User: The target is an XRE family transcriptional regulator from Enterobacteriaceae.

Target sequence: MQLNDFLKAGGPKIRKALEQHLGISKSYLSQLATGRAAISPSRCIVIETFTDGKVSRSDMRPSDWAEIWPDYKPKNNTTVQEETD

Starting nanobody, numbered sequentially along its chain: EVQLVESGGGLVQPGGSLRLSCAASGFEIELFVVSWVRQAPGKGLEWIGRIGIFGFLEYNPSLQSLVTISRDNSKNTLYLQMNSLRAEDTATYYCARLDLFTGRSDYWGQGTTVTVSS

Structure prediction before any mutation:
């Protein structure tokens, strides 16, 4: 899911906790969440770990995640229903 | 003031079970990643596992069948359930809070000692 959607759903307690883990201001977190500022590769890992993978590095850097992390495999969070019979 | 206090250690027979507790104060355990780590006498630290902020569990593969990590957010407490204990599980058991930026633990408890002996 997108970081902005995660923060909207998480509310002010979750937002403040993420600010503390990142060591950044509320204003700067808003810039990262809305795409006004780029999310550095190291912050992508912090955010991915903080969110238990709900906001992934591939969500945050869709254009270049594979170049930054060549061994990373995006998690398939979508349930694929396969009718065998 | 951030503190972690482990408890529940003691003497247990081989094959026995034990549940350790880690009481957190000065922070909300549900908003941080907290790990269990152990140190056998004369040995280095061995990572046991961790619980993520939204409950995602990760274990050392060599210990995964012997341990279960859980959390009670209303008590601000992390648990380690250990089963089928062996002499080599004799160690001091610590909980530690992960600093997500460094990948290292920034706060440690004083530990609780588990002795597995017949």
């Amino acid at each position: 899911m997108q970081l902005n959607d995660f923060l909207k759903a998480g509310g002010p307690k979750i937002r403040k906790a993420l600010e503390q883990h990142l060591g950044i201001s509320k204003s700067y977190l808003s810039q990262l969440a809305t795409g006004r500022a780029a999310i550095s590769p190291s912050r992508c890992i912090v955010i991915e770990t903080f969110t238990d993978g709900k906001v992934s590095r591939s969500d945050m850097r869709p254009s270049d995640w594979a170049e930054i992390w060549p061994d990373y495999k995006p998690k398939n969070n979508t349930t694929v229903q396969e009718e065998t019979d | 003031e951030v503190q972690l206090v482990e408890s529940g250690g003691g003497l247990v027979q081989p094959g026995g079970s034990l549940r350790l507790s880690c009481a957190a104060s000065g922070f909300e355990i549900e908003l941080f990643v907290v790990s269990w780590v152990r140190q056998a006498p004369g040995k280095g630290l061995e990572w046991i596992g961790r619980i993520g902020i939204f409950g995602f569990l990760e274990y050392n593969p060599s210990l995964q069948s012997l341990v279960t990590i859980s959390r009670d957010n209303s008590k601000n407490t992390l648990y380690l359930q250990m089963n089928s204990l062996r002499a080599e599980d004799t160690a001091t058991y610590y909980c530690a809070r992960l600093d997500l930026f460094t990948g290292r633990s920034d706060y440690w408890g004083q530990g609780t000692t588990v002795t597995v002996s017949s």

Model: All structures and binding outcomes here are computed predictions, and none has been measured in an experiment.

User: What does Phe54→Lys in the binder's CDR2 do?

Model: It ranks worse than the starting design, so Phe54 stays. The ring rests against the target's Phe6, Ile14, Phe50, Thr51 and Asp52, while its backbone hydrogen-bonds to Asp52. With lysine, no reliable binding pose is predicted. A charged, flexible side chain is probably a poor match for this largely nonpolar patch.

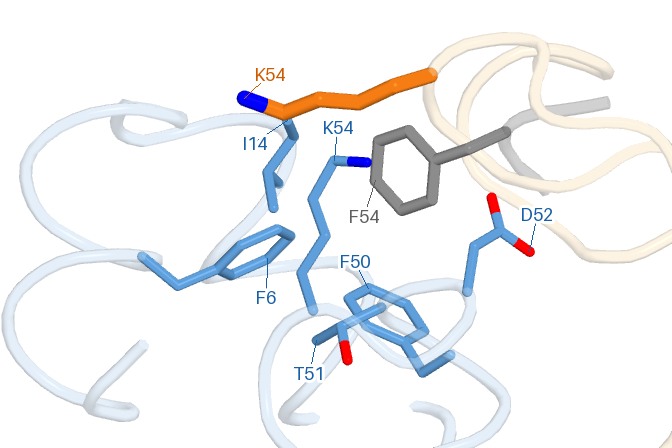
Phe54→Lys, with the old side chain in gray, the new one in orange, and the target's Phe6, Ile14, Phe50, Thr51, Asp52 and Lys54 in blue. The close-ups each come from a single predicted structure, whose polar contacts are dashed; a bond that most other predictions lack is treated as absent in the text.

User: What about Phe56→Ser, in the same loop?

Model: This design ranks about level with the start, and the substitution is not kept. Phe56 lies against the target's Asp52, whereas serine hydrogen-bonds to it. Nearby, the binder's Phe54 loses contact with the target's Phe50. The new polar interaction may offset the lost packing, which suggests that position 56 does not need a ring.

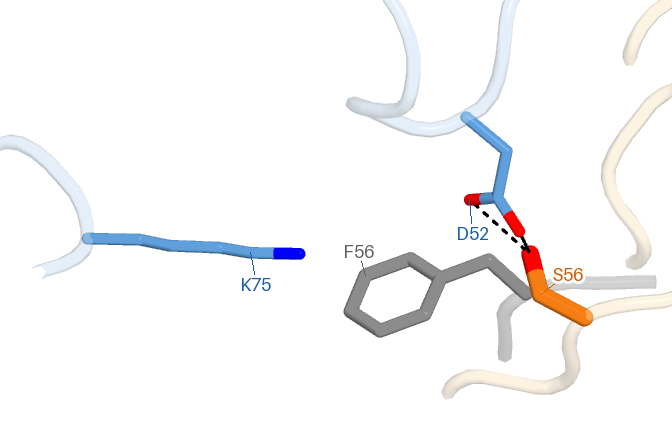
Phe56→Ser, shown with the target's Asp52 and Lys75.

User: How does Ile53→Val, also in CDR2, fare?

Model: It ranks far better and becomes the best design so far, so Val53 is carried forward. Both residues sit against the target's Phe50 and make a backbone hydrogen bond to its Asp52, so the contacts do not explain the gain. Valine keeps isoleucine's branching near the backbone but is one carbon smaller, and it may fit a tight space more easily.

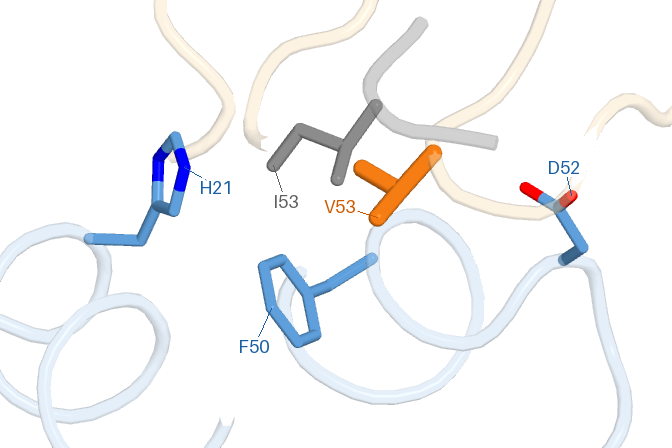
Ile53→Val, with the target's His21, Phe50 and Asp52.

User: With Val53 in place, what happens with Arg50→His in CDR2?

Model: The design ranks far worse than the best so far. The binder's Arg50 only grazes the target's Thr49, yet with histidine the binder cannot be placed with confidence. So light a contact does not account for so large a drop. Arginine's length or charge may matter in a less direct way.

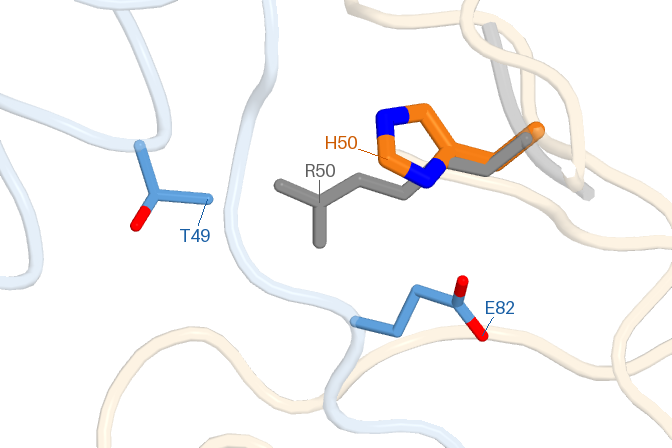
Arg50→His, alongside the target's Thr49 and Glu82.

User: And Val53→Leu in the binder?

Model: Leucine ranks far worse, and valine stays. Valine's contact with the target's Phe50 and its backbone bond to Asp52 give way to an uncertain pose. Leucine is also hydrophobic, but it is larger and branches farther from the backbone, so shape is the likely problem.

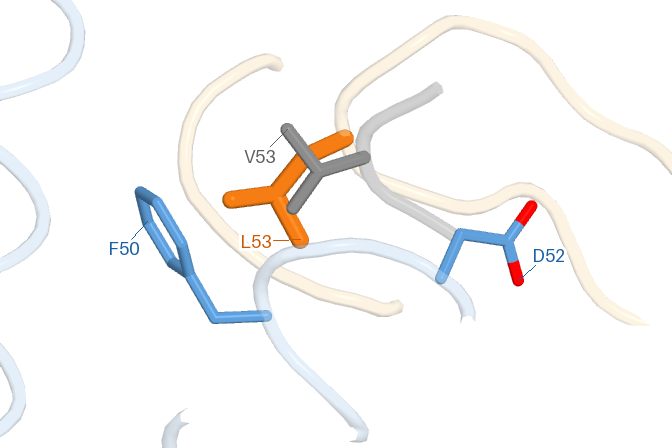
Val53→Leu, with Phe50 and Asp52 of the target.

User: What does the binder's Phe54→Tyr substitution give?

Model: It gives a design that ranks worse. In the best design so far, Phe54 touches the target's Phe6, Ile14, Thr51, Asp52 and Lys54, with a backbone hydrogen bond to Asp52. Tyrosine preserves all of these, so the contacts leave the drop unexplained. One possibility is that its hydroxyl is costly to bury near nonpolar side chains.

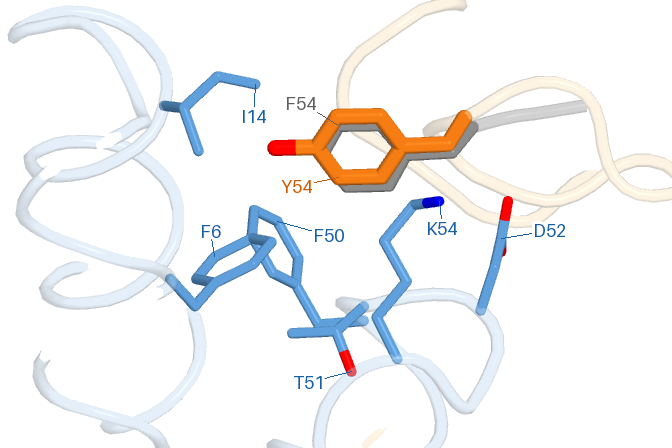
Phe54→Tyr among the target's Phe6, Ile14, Phe50, Thr51, Asp52 and Lys54.

User: How about Phe54→Asn at that position?

Model: That ranks far worse, so phenylalanine remains. Asparagine touches the target's Phe6 and hydrogen-bonds to its backbone, but gives up the ring's other contacts, and the binder shifts. The binder's Val33 and Arg50 now meet the target's Asp52, and its Glu30 leans on the target's Lys13. Backbone hydrogen bonds are lost from binder Leu31 to target His21, and from binder Val53 and Gly55 to target Asp52. The large nonpolar ring appears to hold the wider interface in position.

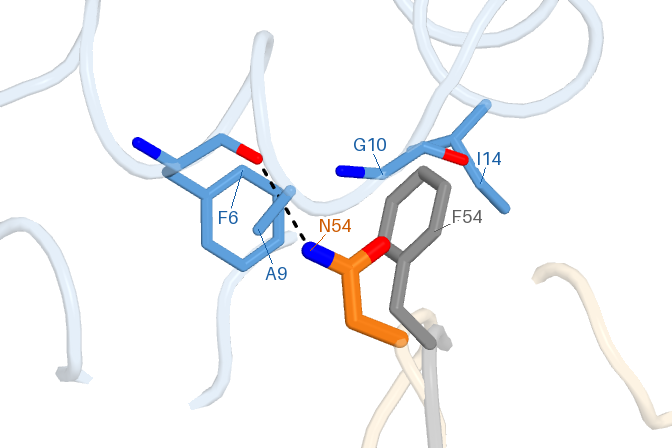
Phe54→Asn, with the old binder laid onto the new pose and the target's Phe6, Ala9, Gly10 and Ile14 drawn.

User: What is the result of Arg50→Lys in the binder?

Model: The design ranks far worse, and Arg50 is retained. Arginine's faint touch on the target's Thr49 disappears, and lysine finds no lasting contact of its own. Since lysine is also positive, charge alone seems insufficient. Together with the histidine result, this suggests a role for arginine's reach or its flat guanidinium group, perhaps in supporting the binder's loops.

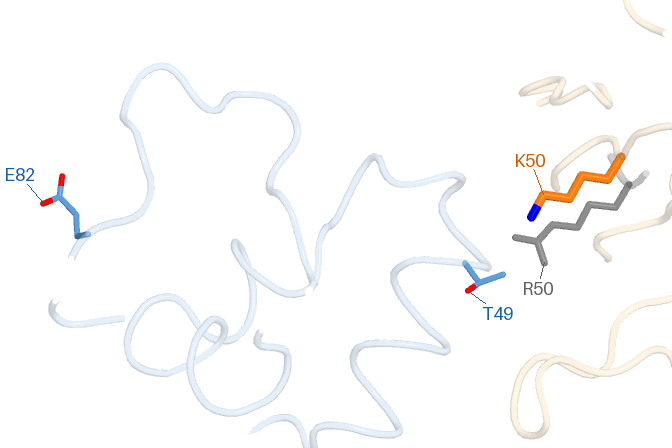
Arg50→Lys, shown with the target's Thr49 and Glu82.

User: Where does Gly52→Gln in CDR2 rank?

Model: It ranks far worse than the best design so far. The binder's Gly52 just brushes the target's Asp52, and the glutamine design has no dependable pose. Glycine takes up little room and allows unusual backbone angles, so a side chain here may crowd the interface or distort the loop.

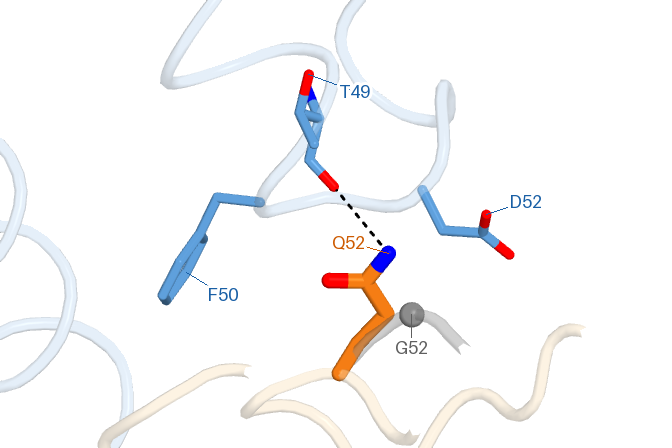
Gly52→Gln, with the target's Thr49, Phe50 and Asp52.

User: In CDR1, what does Glu28→Trp do?

Model: This substitution ranks far worse and is dropped. Glu28 forms a salt bridge with the target's Lys13, as does the binder's Glu30. With tryptophan, the prediction settles on no clear arrangement of the complex. Loss of the negative charge, the added bulk, or both could be responsible.

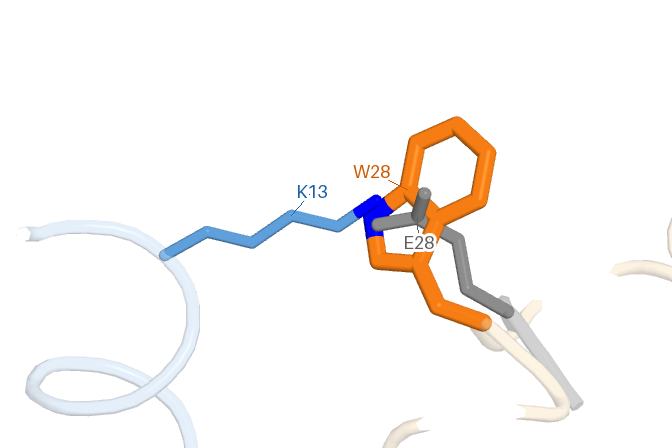
Glu28→Trp, with Lys13 of the target.

User: What about Arg104→Ser in CDR3?

Model: The ranking is essentially unchanged, and Arg104 stays. Neither arginine nor serine makes a persistent contact with the target. Tolerance of such a change in size and charge suggests that this side chain contributes little to the predicted binding.

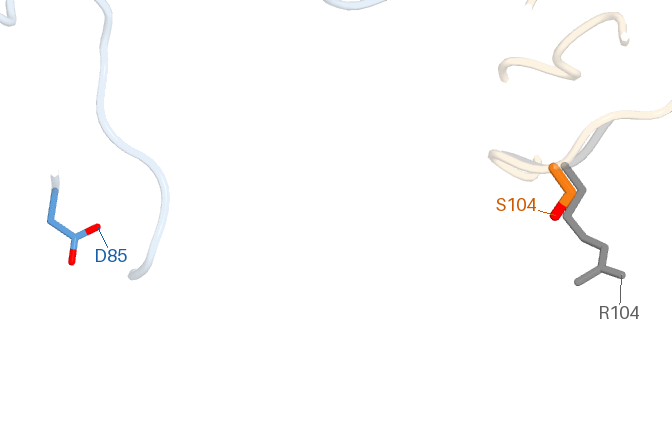
Arg104→Ser, shown with the target's Asp85.

User: And Leu100→Arg, in the same loop?

Model: Arginine ranks far worse there, so leucine is kept. Leu100 nestles among the target's His21, Val46, Thr49 and Phe50, all on helices, while the arginine design yields no trustworthy pose. This fairly nonpolar surface probably suits a compact hydrocarbon side chain and offers little to compensate for burying a charge.

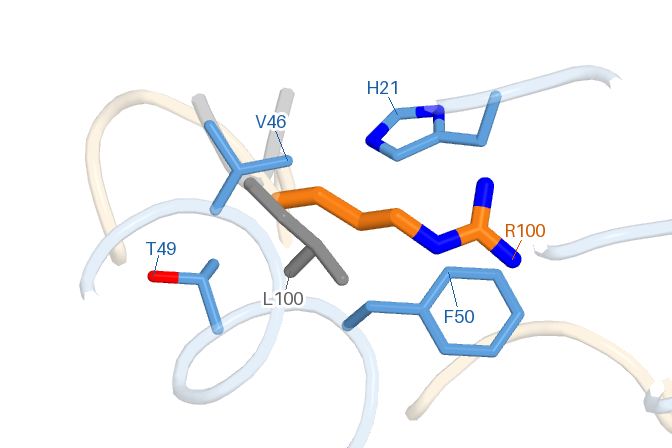
Leu100→Arg among the target's His21, Val46, Thr49 and Phe50.

User: Back in CDR2, how does Val53→Phe compare?

Model: It ranks far worse than the best design so far. Valine rests on the target's Phe50 and bonds through its backbone to Asp52, but phenylalanine leaves the binder's placement in doubt. Isoleucine, leucine and phenylalanine are all larger than valine and all rank well below it, which points to limited room here.

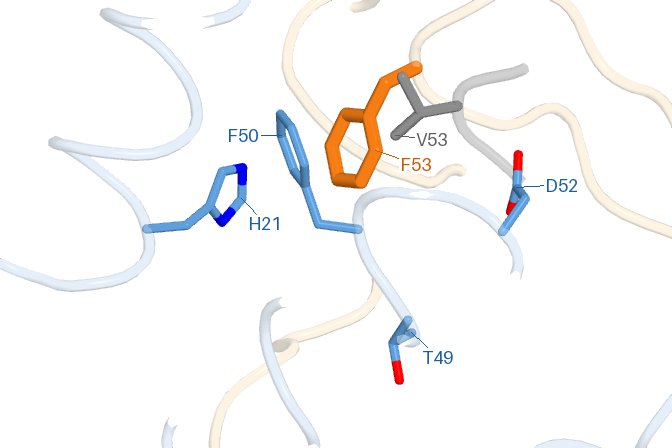
Val53→Phe, with the target's His21, Thr49, Phe50 and Asp52.

User: What happens with Leu31→Met in CDR1?

Model: The design ranks worse, and Leu31 remains. Leucine lies against the target's Lys13 and Ala17 and makes a backbone hydrogen bond to His21. Methionine keeps these and also reaches the target's Ile14, so lost contacts are not the explanation. Its more flexible chain may cost more to hold in place at this spot than the extra contact returns.

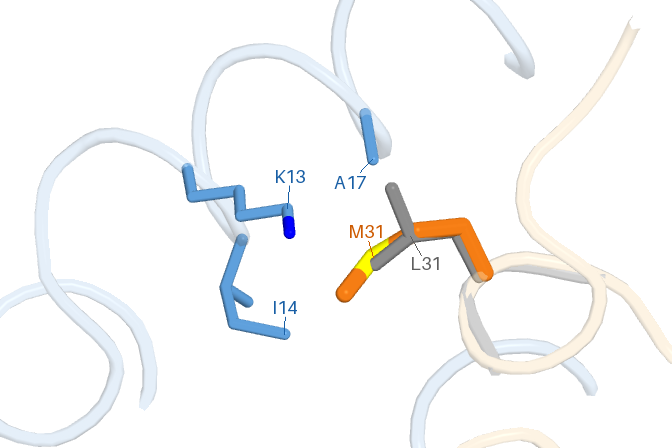
Leu31→Met, beside the target's Lys13, Ile14 and Ala17.

User: What happens with Phe101→Met in CDR3?

Model: This one ranks better and becomes the best design so far, carrying Met101 along with Val53. In the preceding best design, Phe101 touches only the target's Val46. Methionine reaches both Val46 and Leu22, a contact that phenylalanine has in the starting design. A slimmer nonpolar chain may follow this helical surface more comfortably than a rigid ring.

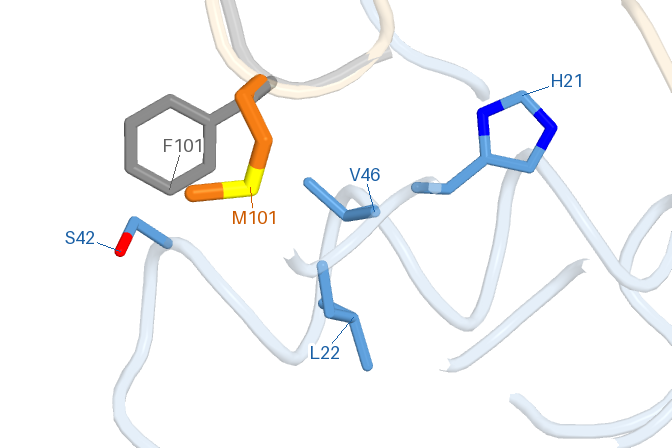
Phe101→Met, with the target's His21, Leu22, Ser42 and Val46.

User: On that design, what does Glu28→Asp in CDR1 do?

Model: It ranks about the same, so Glu28 is left in place. Aspartate is shorter but forms the same salt bridge with the target's Lys13. Set beside the tryptophan result, this suggests that an acidic group matters more here than its exact reach.

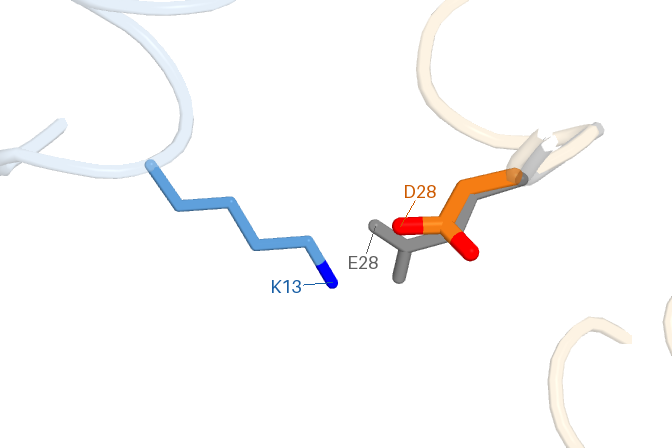
Glu28→Asp, shown with the target's Lys13.

User: How does Leu98→His in CDR3 fare?

Model: The design ranks far worse, and leucine stays. Neither residue is in sustained contact with the target, so the interface offers no direct explanation. Leu98 may help shape CDR3 from within the binder, a role that the more polar histidine could disturb.

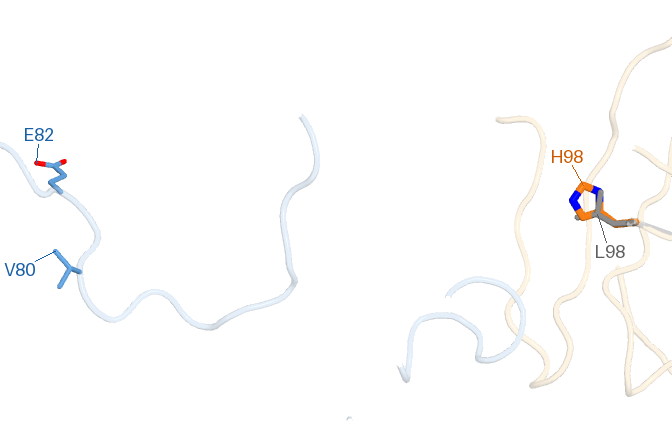
Leu98→His, with Val80 and Glu82 of the target.

User: What about Phe56→Asp in CDR2?

Model: Aspartate ranks far worse and is not kept. In the best design so far, Phe56 lies against the target's Asp52 and makes a backbone hydrogen bond to it. Aspartate holds no stable contact, and the binder moves. Its Val53 loses the backbone bond to target Asp52, its Phe54 leaves target Phe6, and its Leu31 trades target Lys13 for Ile14. Binder Gly26 gains a backbone bond to target Gln20, and binder Glu28 presses against Lys13. Because neutral serine is tolerated here in the starting design, repulsion from the target's Asp52 is a likelier cause than loss of the ring.

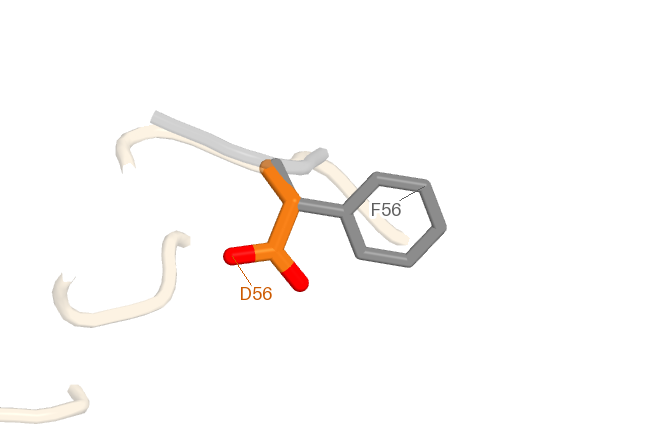
Phe56→Asp, with the old binder laid onto the new pose and no target residue near enough to draw.

User: And Met101→Ile in CDR3?

Model: The two rank about equally, and Met101 stays. Methionine contacts the target's Leu22 and Val46, while isoleucine keeps Leu22 and exchanges Val46 for His21. This patch seems to accept aliphatic side chains of different shapes.

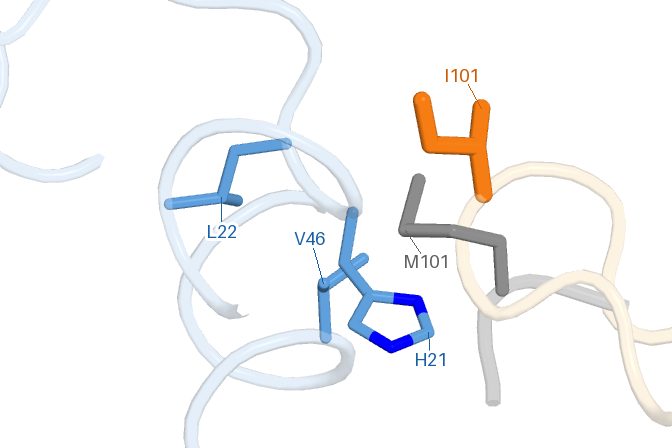
Met101→Ile, with the target's His21, Leu22 and Val46.

User: Which design ranks best overall?

Model: It is the one with Ile53→Val and Phe101→Met. It ranks far better than the start, and its interface is predicted with confidence.

Its sequence is: EVQLVESGGGLVQPGGSLRLSCAASGFEIELFVVSWVRQAPGKGLEWIGRIGVFGFLEYNPSLQSLVTISRDNSKNTLYLQMNSLRAEDTATYYCARLDLMTGRSDYWGQGTTVTVSS

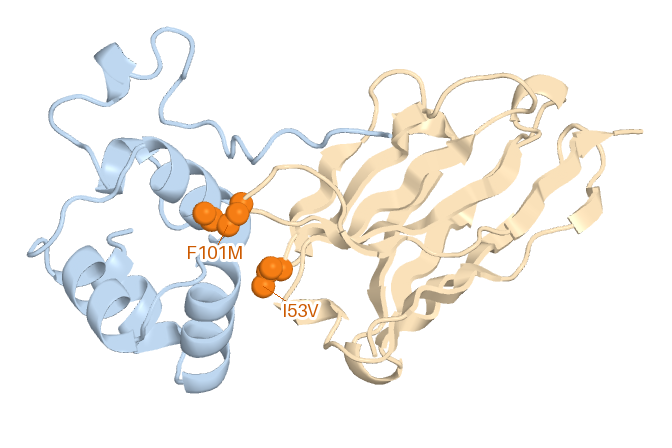
The whole final complex, with the target in pale blue, the binder in pale orange, and the changed side chains, Val53 and Met101, as orange spheres.

User: What does this target want from a binder?

Model: The predictions favor closely fitted nonpolar side chains, supported by backbone hydrogen bonds and salt bridges. In CDR2, the backbone of binder residues 53 to 56 bonds to the target's Asp52. Position 53 favors a small valine against the target's Phe50, and position 54 favors phenylalanine against the target's Phe6 and Ile14. Position 56 accepts phenylalanine or serine.

In CDR1, acidic residues at 28 and 30 pair with the target's Lys13, and either glutamate or aspartate serves at 28. Leucine is preferred to methionine at 31, and Phe32 rests on the target's His21, though positions 30 and 32 are not varied here. In CDR3, the predictions favor leucine at 100 and methionine or isoleucine at 101, covering the target's helical surface around His21, Leu22 and Val46.

They disfavor extra bulk at binder positions 52 and 53, polar or charged groups at 54, a negative charge at 56, tryptophan at 28 and arginine at 100. They also favor keeping the binder's Arg50, Gly52 and Leu98, which have little or no contact with the target but rank far worse with every replacement tried.